Scientist: The target is an excisionase from Hydrogenophaga sp.: MSHDFNHSVDRWVLVNVLSEYTGYSDDAVRAKIRRGDWVCGPHWRKAPDGRIVFNLTRIQAWMAGS

The starting binder is a nanobody: QVQLVESGGGSVQPGGSLRLSCVVSGYTSSVTYIGWFRQVPGKGLEWVSGIDFDDGEIYYADSVKGRFTISQDNAKNTVYLQMNSLKPEDTAMYYCAADEDYIALDYDDFYWGKGTQVTVSS

Predicted starting complex, target first:
């Protein structure tokens, strides 16, 4: 493993940015959370102010088959 | 449906204390978060403090740390905000808000109370 290479960095975003990059509607996002398609921790978490934040890096990997 | 009613607001001098109450009713078993927010007319909504019921974590905005304490009484379905060392800049309408079943994506998805006014002035 090389110390000189950057790896993918987690990017935590609110739903409006998530929807922009993924194309999922708010209802589709709620369904992914509710059904467990996206996992609390790796894909999403609750921020201190109660809003859901999304790990865009991990969700885009999930969309690509990872 | 979740319903929230705030109480305990009022007028106090700088340095005074107030305790706000937020009584939560309805089907409360799926509530995952309760937070306190405040708003000065014509200004944006400001988050103050919150409780995450899934991990038990309690959070405070930097502007209120050390002065405000959030707590709960599950037997009464009530969340409190103890406000000590009050300053004029704490003057605002205070709201409690609840998230249910991890479905709130923004503040429009929260259940909101009607608010209780806090006024800190000489």
């Amino acid at each position: 493993m090389s110390h000189d290479f950057n790896h993918s960095v987690d990017r935590w975003v609110l739903v409006n940015v998530l929807s922009e990059y993924t194309g999922y509607s708010d209802d589709a996002v709620r369904a992914k959370i509710r059904r467990g398609d996206w996992v609390c921790g790796p894909h999403w978490r609750k921020a201190p102010d109660g809003r859901i934040v999304f790990n865009l890096t991990r969700i885009q990997a999930w969309m690509a088959g990872s | 449906q979740v319903q929230l009613v705030e109480s305990g607001g009022g007028s106090v001098q700088p340095g005074g204390s107030l305790r706000l109450s937020c009584v939560v009713s309805g089907y409360t078993s799926s509530v995952t978060y309760i937070g306190w927010f405040r708003q000065v007319p014509g200004k944006g909504l400001e988050w103050v403090s919150g409780i995450d019921f899934d991990d038990g974590e309690i959070y405070y905005a930097d502007s209120v740390k050390g002065r405000f304490t959030i707590s709960q009484d599950n037997a009464k379905n009530t969340v409190y905000l103890q406000m000590n060392s009050l300053k004029p800049e704490d003057t605002a309408m205070y709201y409690c808000a609840a998230d249910e079943d991890y479905i709130a994506l923004d503040y429009d998805d929260f259940y909101w109370g009607k608010g209780t006014q806090v006024t800190v002035s000489s």

Where do they meet?

Colleague: Structures and binding changes alike are computed here, not measured. Numbering runs sequentially along each chain, with no antibody scheme. The target site spans helix residues V15, N16, D26, V29, R30, I33 and R34, strand residues W44, K46, G50, R51, I52 and F54, and loop residues P48 and D49. The nanobody meets it mainly through CDR3, with help from Y33 in CDR1, Y59 in CDR2 and framework W47. Each trial is compared with the template, the best design so far.

Scientist: The first trial is Y102->E + I103->L, in CDR3. Y102 rests against the target's W44 and K46, and the I103 backbone hydrogen-bonds to its R30. What happens?

Colleague: Computed binding goes down sharply, and no reliable pose emerges. Glutamate probably replaces a ring poorly beside tryptophan, though either mutation could be responsible.

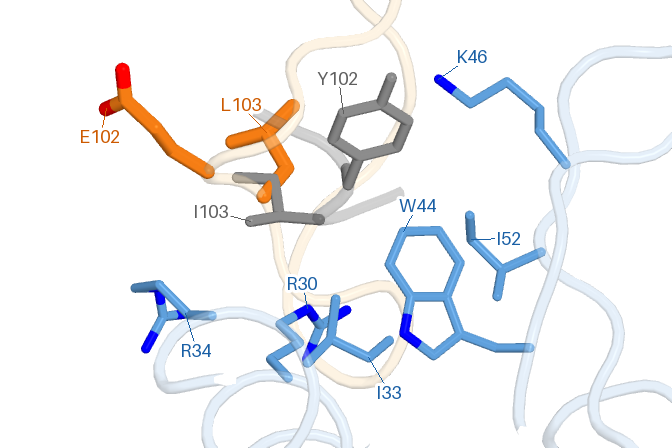
Y102->E + I103->L overlaid on the template pose, with old side chains gray, new ones orange, and target residues, including R30, W44 and K46, blue. In every panel, a dashed line is a polar contact in that particular model; the discussion ignores those that don't recur across predictions.

Scientist: What about F110->E? This CDR3 phenylalanine lies against target G50.

Colleague: Predicted affinity decreases greatly, and the binder cannot be placed with confidence. Glycine leaves backbone exposed for a flat ring to cover, and glutamate may both lose that fit and be repelled by target D49.

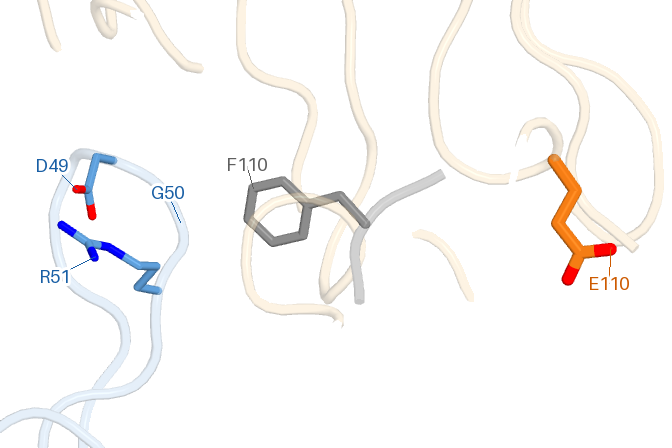
F110->E overlaid near target D49, G50 and R51.

Scientist: L105, in CDR3, sits among target V15, D26, V29, R30, I52 and F54. How does L105->H fare?

Colleague: It is far less likely to bind, by the model, which finds no convincing arrangement. The pocket is largely hydrophobic, so a polar, flat histidine probably suits it less than leucine.

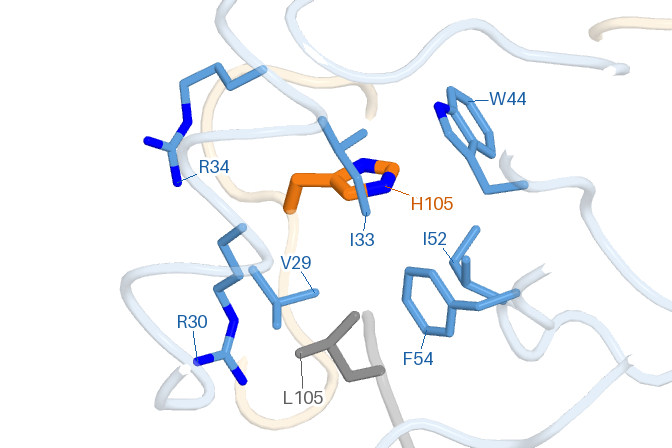
L105->H overlaid near target V29, R30, I52 and F54.

Scientist: Next is Y59->N + D109->E. Y59 touches target P48, and D109 in CDR3 forms a salt bridge with target R30.

Colleague: The pair is predicted to impair binding severely, leaving the pose uncertain. Asparagine lacks a ring to lay against proline, while glutamate keeps the charge but may overreach the arginine. Their effects can't be separated.

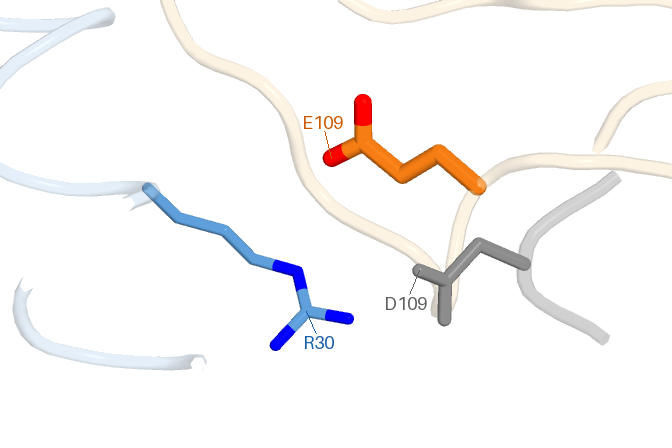
D109->E overlaid near target R30.

Scientist: And L105->Y + D106->Y? L105 fills the pocket, while its neighbor D106 only grazes target R51.

Colleague: Computed binding goes far down, with no dependable structure to inspect. Tyrosine may be too bulky for the leucine's pocket, although the second ring could also disturb the loop.

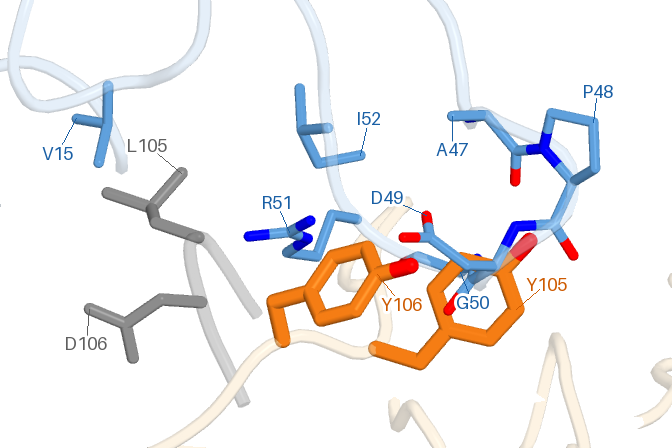
L105->Y + D106->Y overlaid near target V15, R51 and I52.

Scientist: What of L105->I + Y107->F? Besides the pocket leucine, this changes a CDR3 tyrosine that hydrogen-bonds to target D49 and leans on target R51.

Colleague: There is a large decrease in predicted affinity, and the placement is unreliable. Both mutations are conservative, but isoleucine branches closer to the backbone and phenylalanine lacks the hydroxyl. Exact shape, the hydrogen bond, or both may matter.

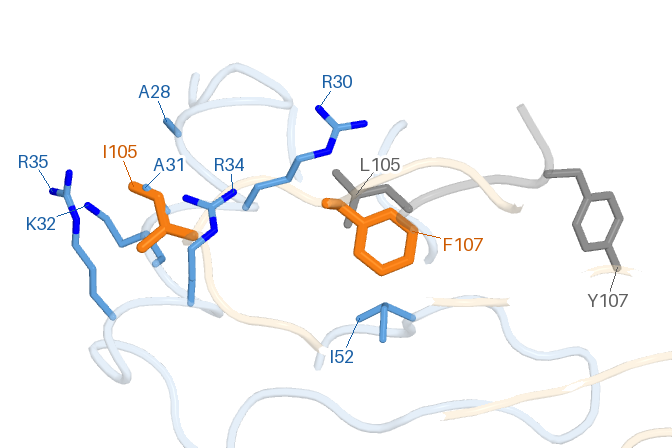
L105->I + Y107->F overlaid near target R30, R34 and I52.

Scientist: Then Y59->V + I103->D, where Y59 meets target P48 and the I103 backbone bonds to target R30?

Colleague: By the model, this variant is much less likely to bind, and its contacts can't be trusted. Valine may fall short of the proline, or aspartate may be costly to shield from water.

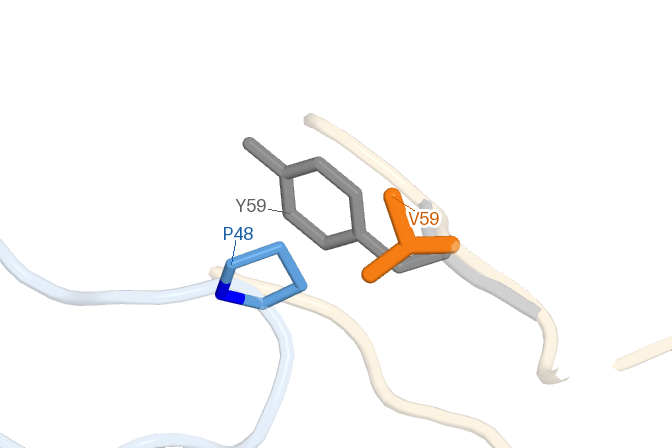
Y59->V overlaid near target P48.

Scientist: Binder Y33 lies against target K46, P48, D49 and G50, hydrogen-bonding to the P48 backbone. What does Y33->L + L105->I do, changing it along with the pocket leucine?

Colleague: Computed binding goes down steeply, without a credible pose. Leucine at 33 offers neither ring nor hydroxyl, but L105->I appears in another large loss and could be the cause.

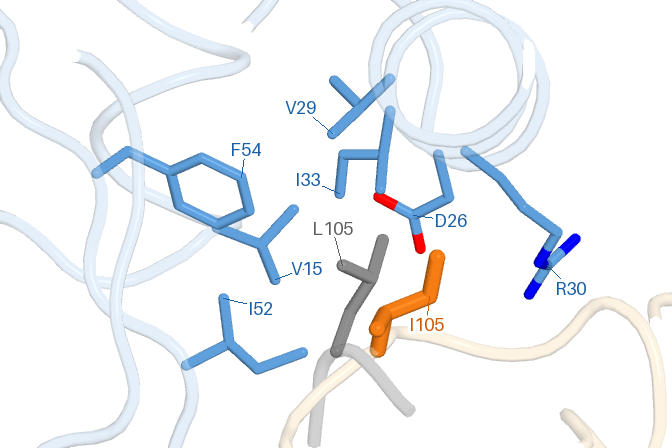
L105->I among target V15, V29, I52 and F54.

Scientist: How about V31->I + Y102->W? V31, in CDR1, has no stable target contact, and Y102 rests on target W44 and K46.

Colleague: Predicted affinity increases, and this becomes the template. I31 still makes no lasting contact and W102 merely brushes target R34, but binder I103 now lies against target I33. The larger ring may shift the loop into a better fit, though neither mutation is tested alone.

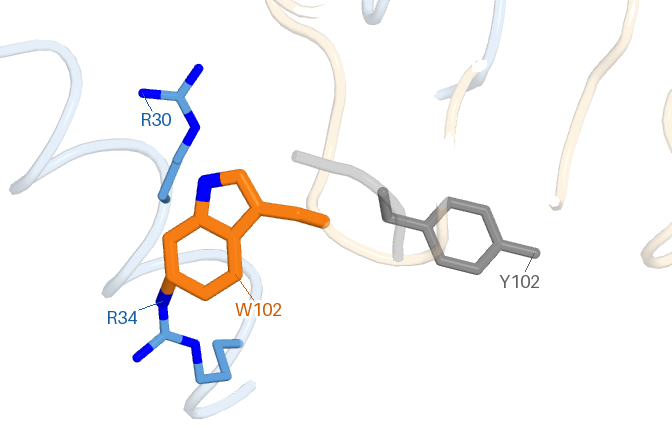
Y102->W near target R30 and R34, with the old binder overlaid on the new pose.

Scientist: In this template, binder D106 sits close to the similarly charged target D26. What comes of D106->K?

Colleague: It is predicted to improve binding and is carried forward. K106 forms a salt bridge with target D26 and touches target V15. Reversing the charge likely turns repulsion into attraction, while lysine's hydrocarbon stem adds nonpolar contact.

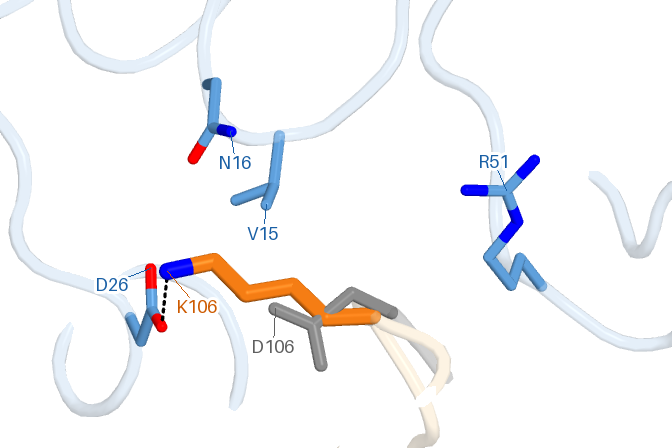
D106->K with target V15, N16, D26 and R51.

Scientist: Next is L105->E + Y107->R. The leucine still occupies its pocket, and the tyrosine still engages target D49 and R51.

Colleague: Computed binding goes down a long way, and the model settles on no clear pose. Burying a carboxylate among hydrophobic residues is probably expensive, and the new arginine may be repelled by target R51.

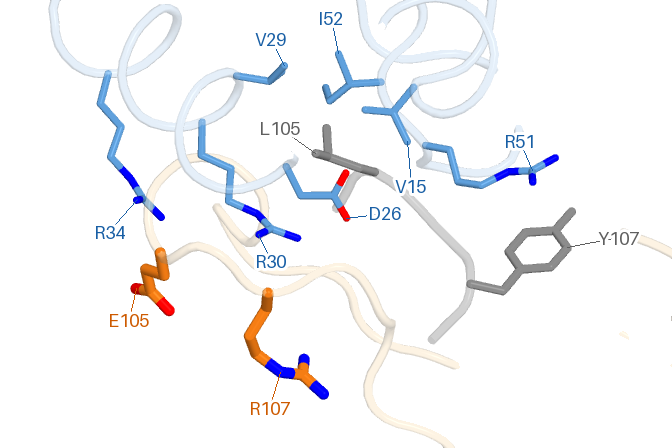
L105->E + Y107->R overlaid near target V15, D26, R51 and I52.

Scientist: And D52->E + D109->Q? Binder D52, in CDR2, has a salt bridge to target K46, and D109 has one to target R30.

Colleague: Predicted affinity decreases sharply, and the geometry is unresolved. Glutamine cannot keep the charge pairing with R30, a plausible cause, though lengthening residue 52 could strain the other bridge.

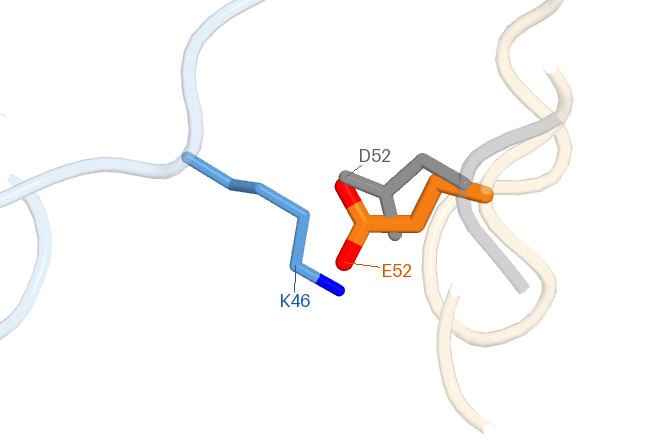
D52->E overlaid near target K46.

Scientist: What does L105->N + Y107->F do, replacing the pocket leucine and the tyrosine bonded to target D49?

Colleague: The model makes it far less likely to bind and gives no trustworthy complex. Asparagine puts a polar amide in a greasy pocket, and phenylalanine gives up the hydrogen bond. Either could account for the loss.

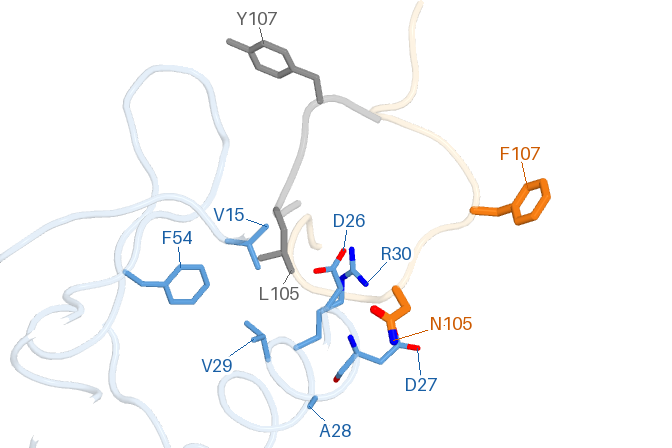
L105->N + Y107->F overlaid near target V15, V29, R30 and F54.

Scientist: Now T32->Y + D54->V. T32, in CDR1, just reaches target K46, and binder D54, in CDR2, forms a salt bridge with that lysine.

Colleague: Computed binding goes up, so both mutations join the template. Neither new side chain holds a steady target contact, but the W102 backbone gains a hydrogen bond to target K46. The loops may settle differently around the lysine, although the contacts don't fully explain a gain that costs a salt bridge.

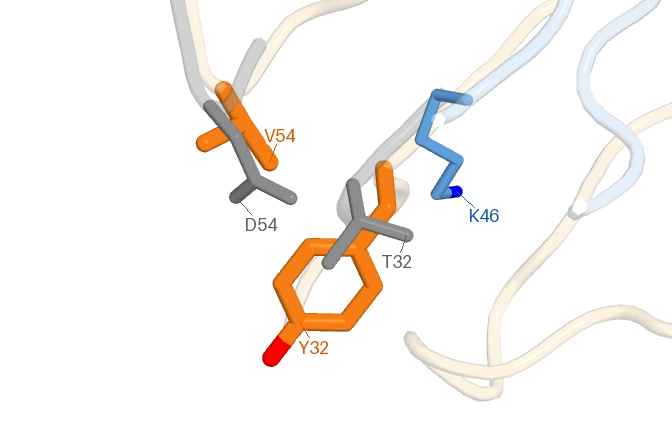
T32->Y + D54->V with target K46.

Scientist: What about I103->F + Y107->Q? I103 now rests on target I33 and R34, and Y107 hydrogen-bonds to target D49 and R51.

Colleague: Together they are predicted to impair binding greatly. F103 touches target I33 and W44, while Q107 loses the hydrogen bonds and only skims R51. The salt bridge from binder D101 to target R34 disappears, as do the contacts of W102 with target I33 and L105 with target V29. That suggests a disturbance spreading along CDR3.

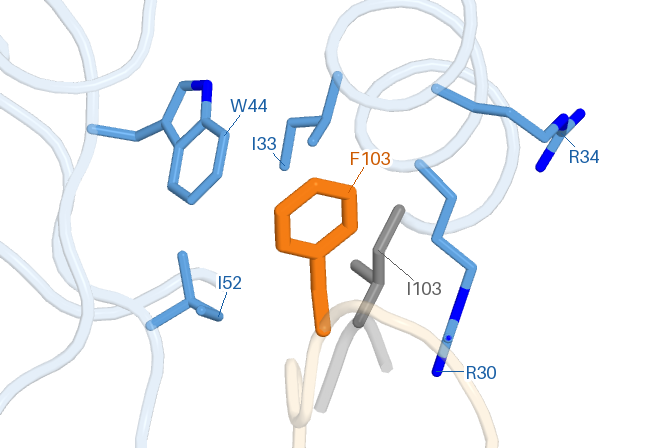
I103->F with target I33, R34 and W44.

Scientist: And Y33->W + A104->S? Y33 covers target P48 through G50, and A104, in CDR3, shares a backbone-to-backbone hydrogen bond with target I52.

Colleague: A large decrease in predicted affinity follows, with no firm placement. Tryptophan lacks the hydroxyl and may crowd the target loop. Serine can make the same backbone bond in principle, but its side chain might not fit.

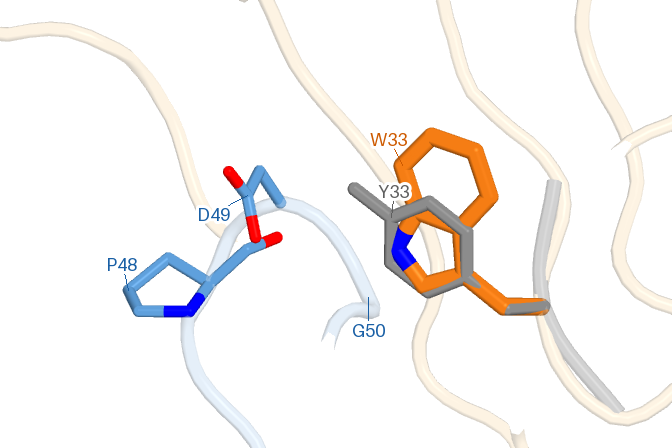
Y33->W overlaid near target P48, D49 and G50.

Scientist: How does Y33->R + D101->W fare? Y33 bonds to the target's P48 backbone, and D101, in CDR3, pairs with target R34.

Colleague: Computed binding goes down heavily. R33 hydrogen-bonds to the backbone of target A47 and P48, and W101 lies on target W44 and K46, bonding to the latter through its backbone. However, the R34 salt bridge is gone, W102 loses its bond to K46, and I103 leaves target I33 and R34. The new contacts apparently don't repay those displaced.

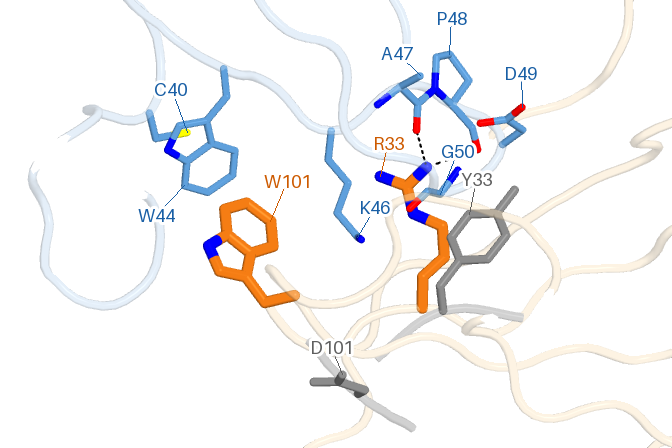
Y33->R + D101->W with target W44, K46, A47 and P48.

Scientist: Then D52->E + Y59->F? Binder D52 now only grazes target K46, and Y59 rests on target P48.

Colleague: Predicted affinity is essentially unchanged, and the template stays. E52 and F59 keep the same contacts, suggesting that the ring at 59 matters more than its hydroxyl. Tolerating E52 also points to D109->Q in the earlier loss, though that template was different.

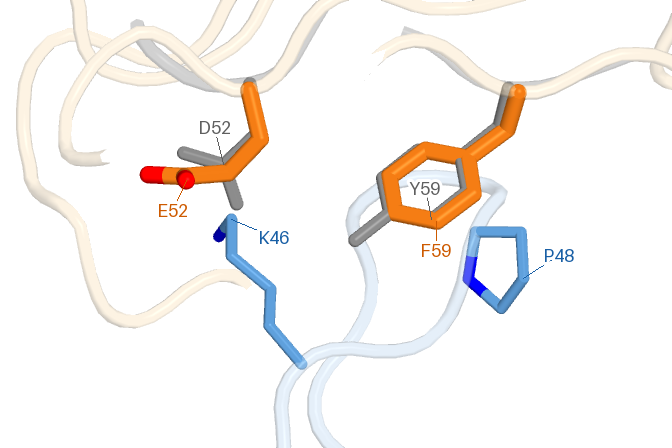
D52->E + Y59->F with target K46 and P48.

Scientist: What about Y33->F + D109->G? Y33 has its hydrogen bond to target P48, and D109 its salt bridge to target R30.

Colleague: The variant is much less likely to bind, by the model, and its pose is in doubt. Neither replacement can make the original polar interaction, so either loss may be responsible. Glycine may also loosen CDR3.

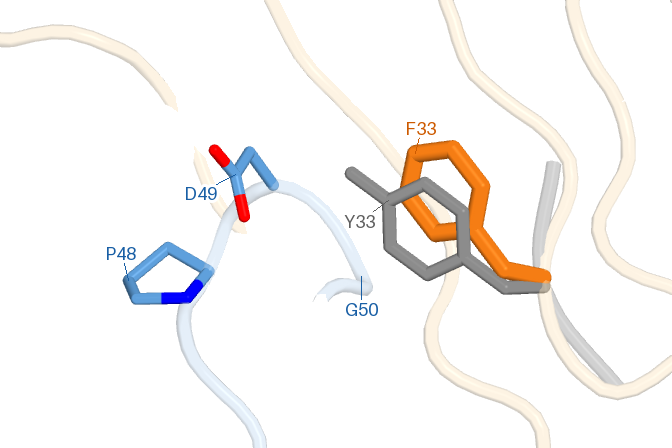
Y33->F overlaid near target P48, D49 and G50.

Scientist: Which design is best overall?

Colleague: The one carrying V31->I + T32->Y + D54->V + Y102->W + D106->K. Its predicted affinity is far above the start's, and its interface is modelled with confidence. Its sequence is: QVQLVESGGGSVQPGGSLRLSCVVSGYTSSIYYIGWFRQVPGKGLEWVSGIDFVDGEIYYADSVKGRFTISQDNAKNTVYLQMNSLKPEDTAMYYCAADEDWIALKYDDFYWGKGTQVTVSS

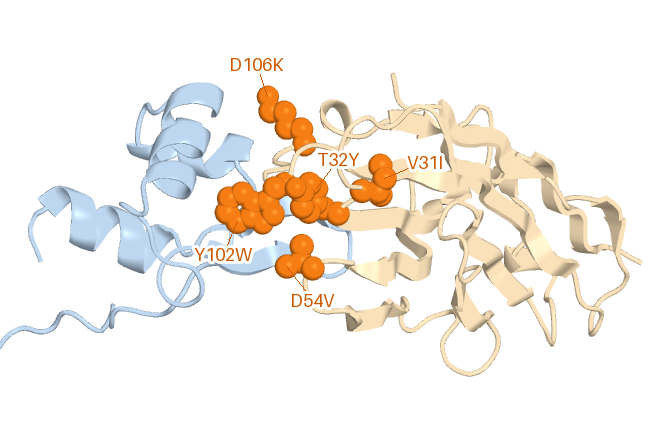
The final complex, with the target pale blue, the binder pale orange and the mutated side chains as orange spheres.

Scientist: So what does this target want from a binder?

Colleague: The predictions favor leucine at 105, in the pocket lined by target V15, V29, I52 and F54. Nearby, hydrophobic W102 and I103 cover target I33, and the A104 backbone pairs with target I52. They favor aromatic side chains along target P48 through R51: binder Y33 and Y107, which also make hydrogen bonds, plus W47, F110 and a ring at 59. They also favor complementary charges, with binder K106, D109, D101 and D99 facing target D26, R30, R34 and K46, respectively.

The clearest things to avoid are histidine at 105, glutamate at 110 and aspartate at 106, each isolated by a single mutation. Every other replacement of L105, and every one of Y33, I103, Y107 or D109, also comes with much lower computed binding, but always in a pair, so the individual costs remain uncertain.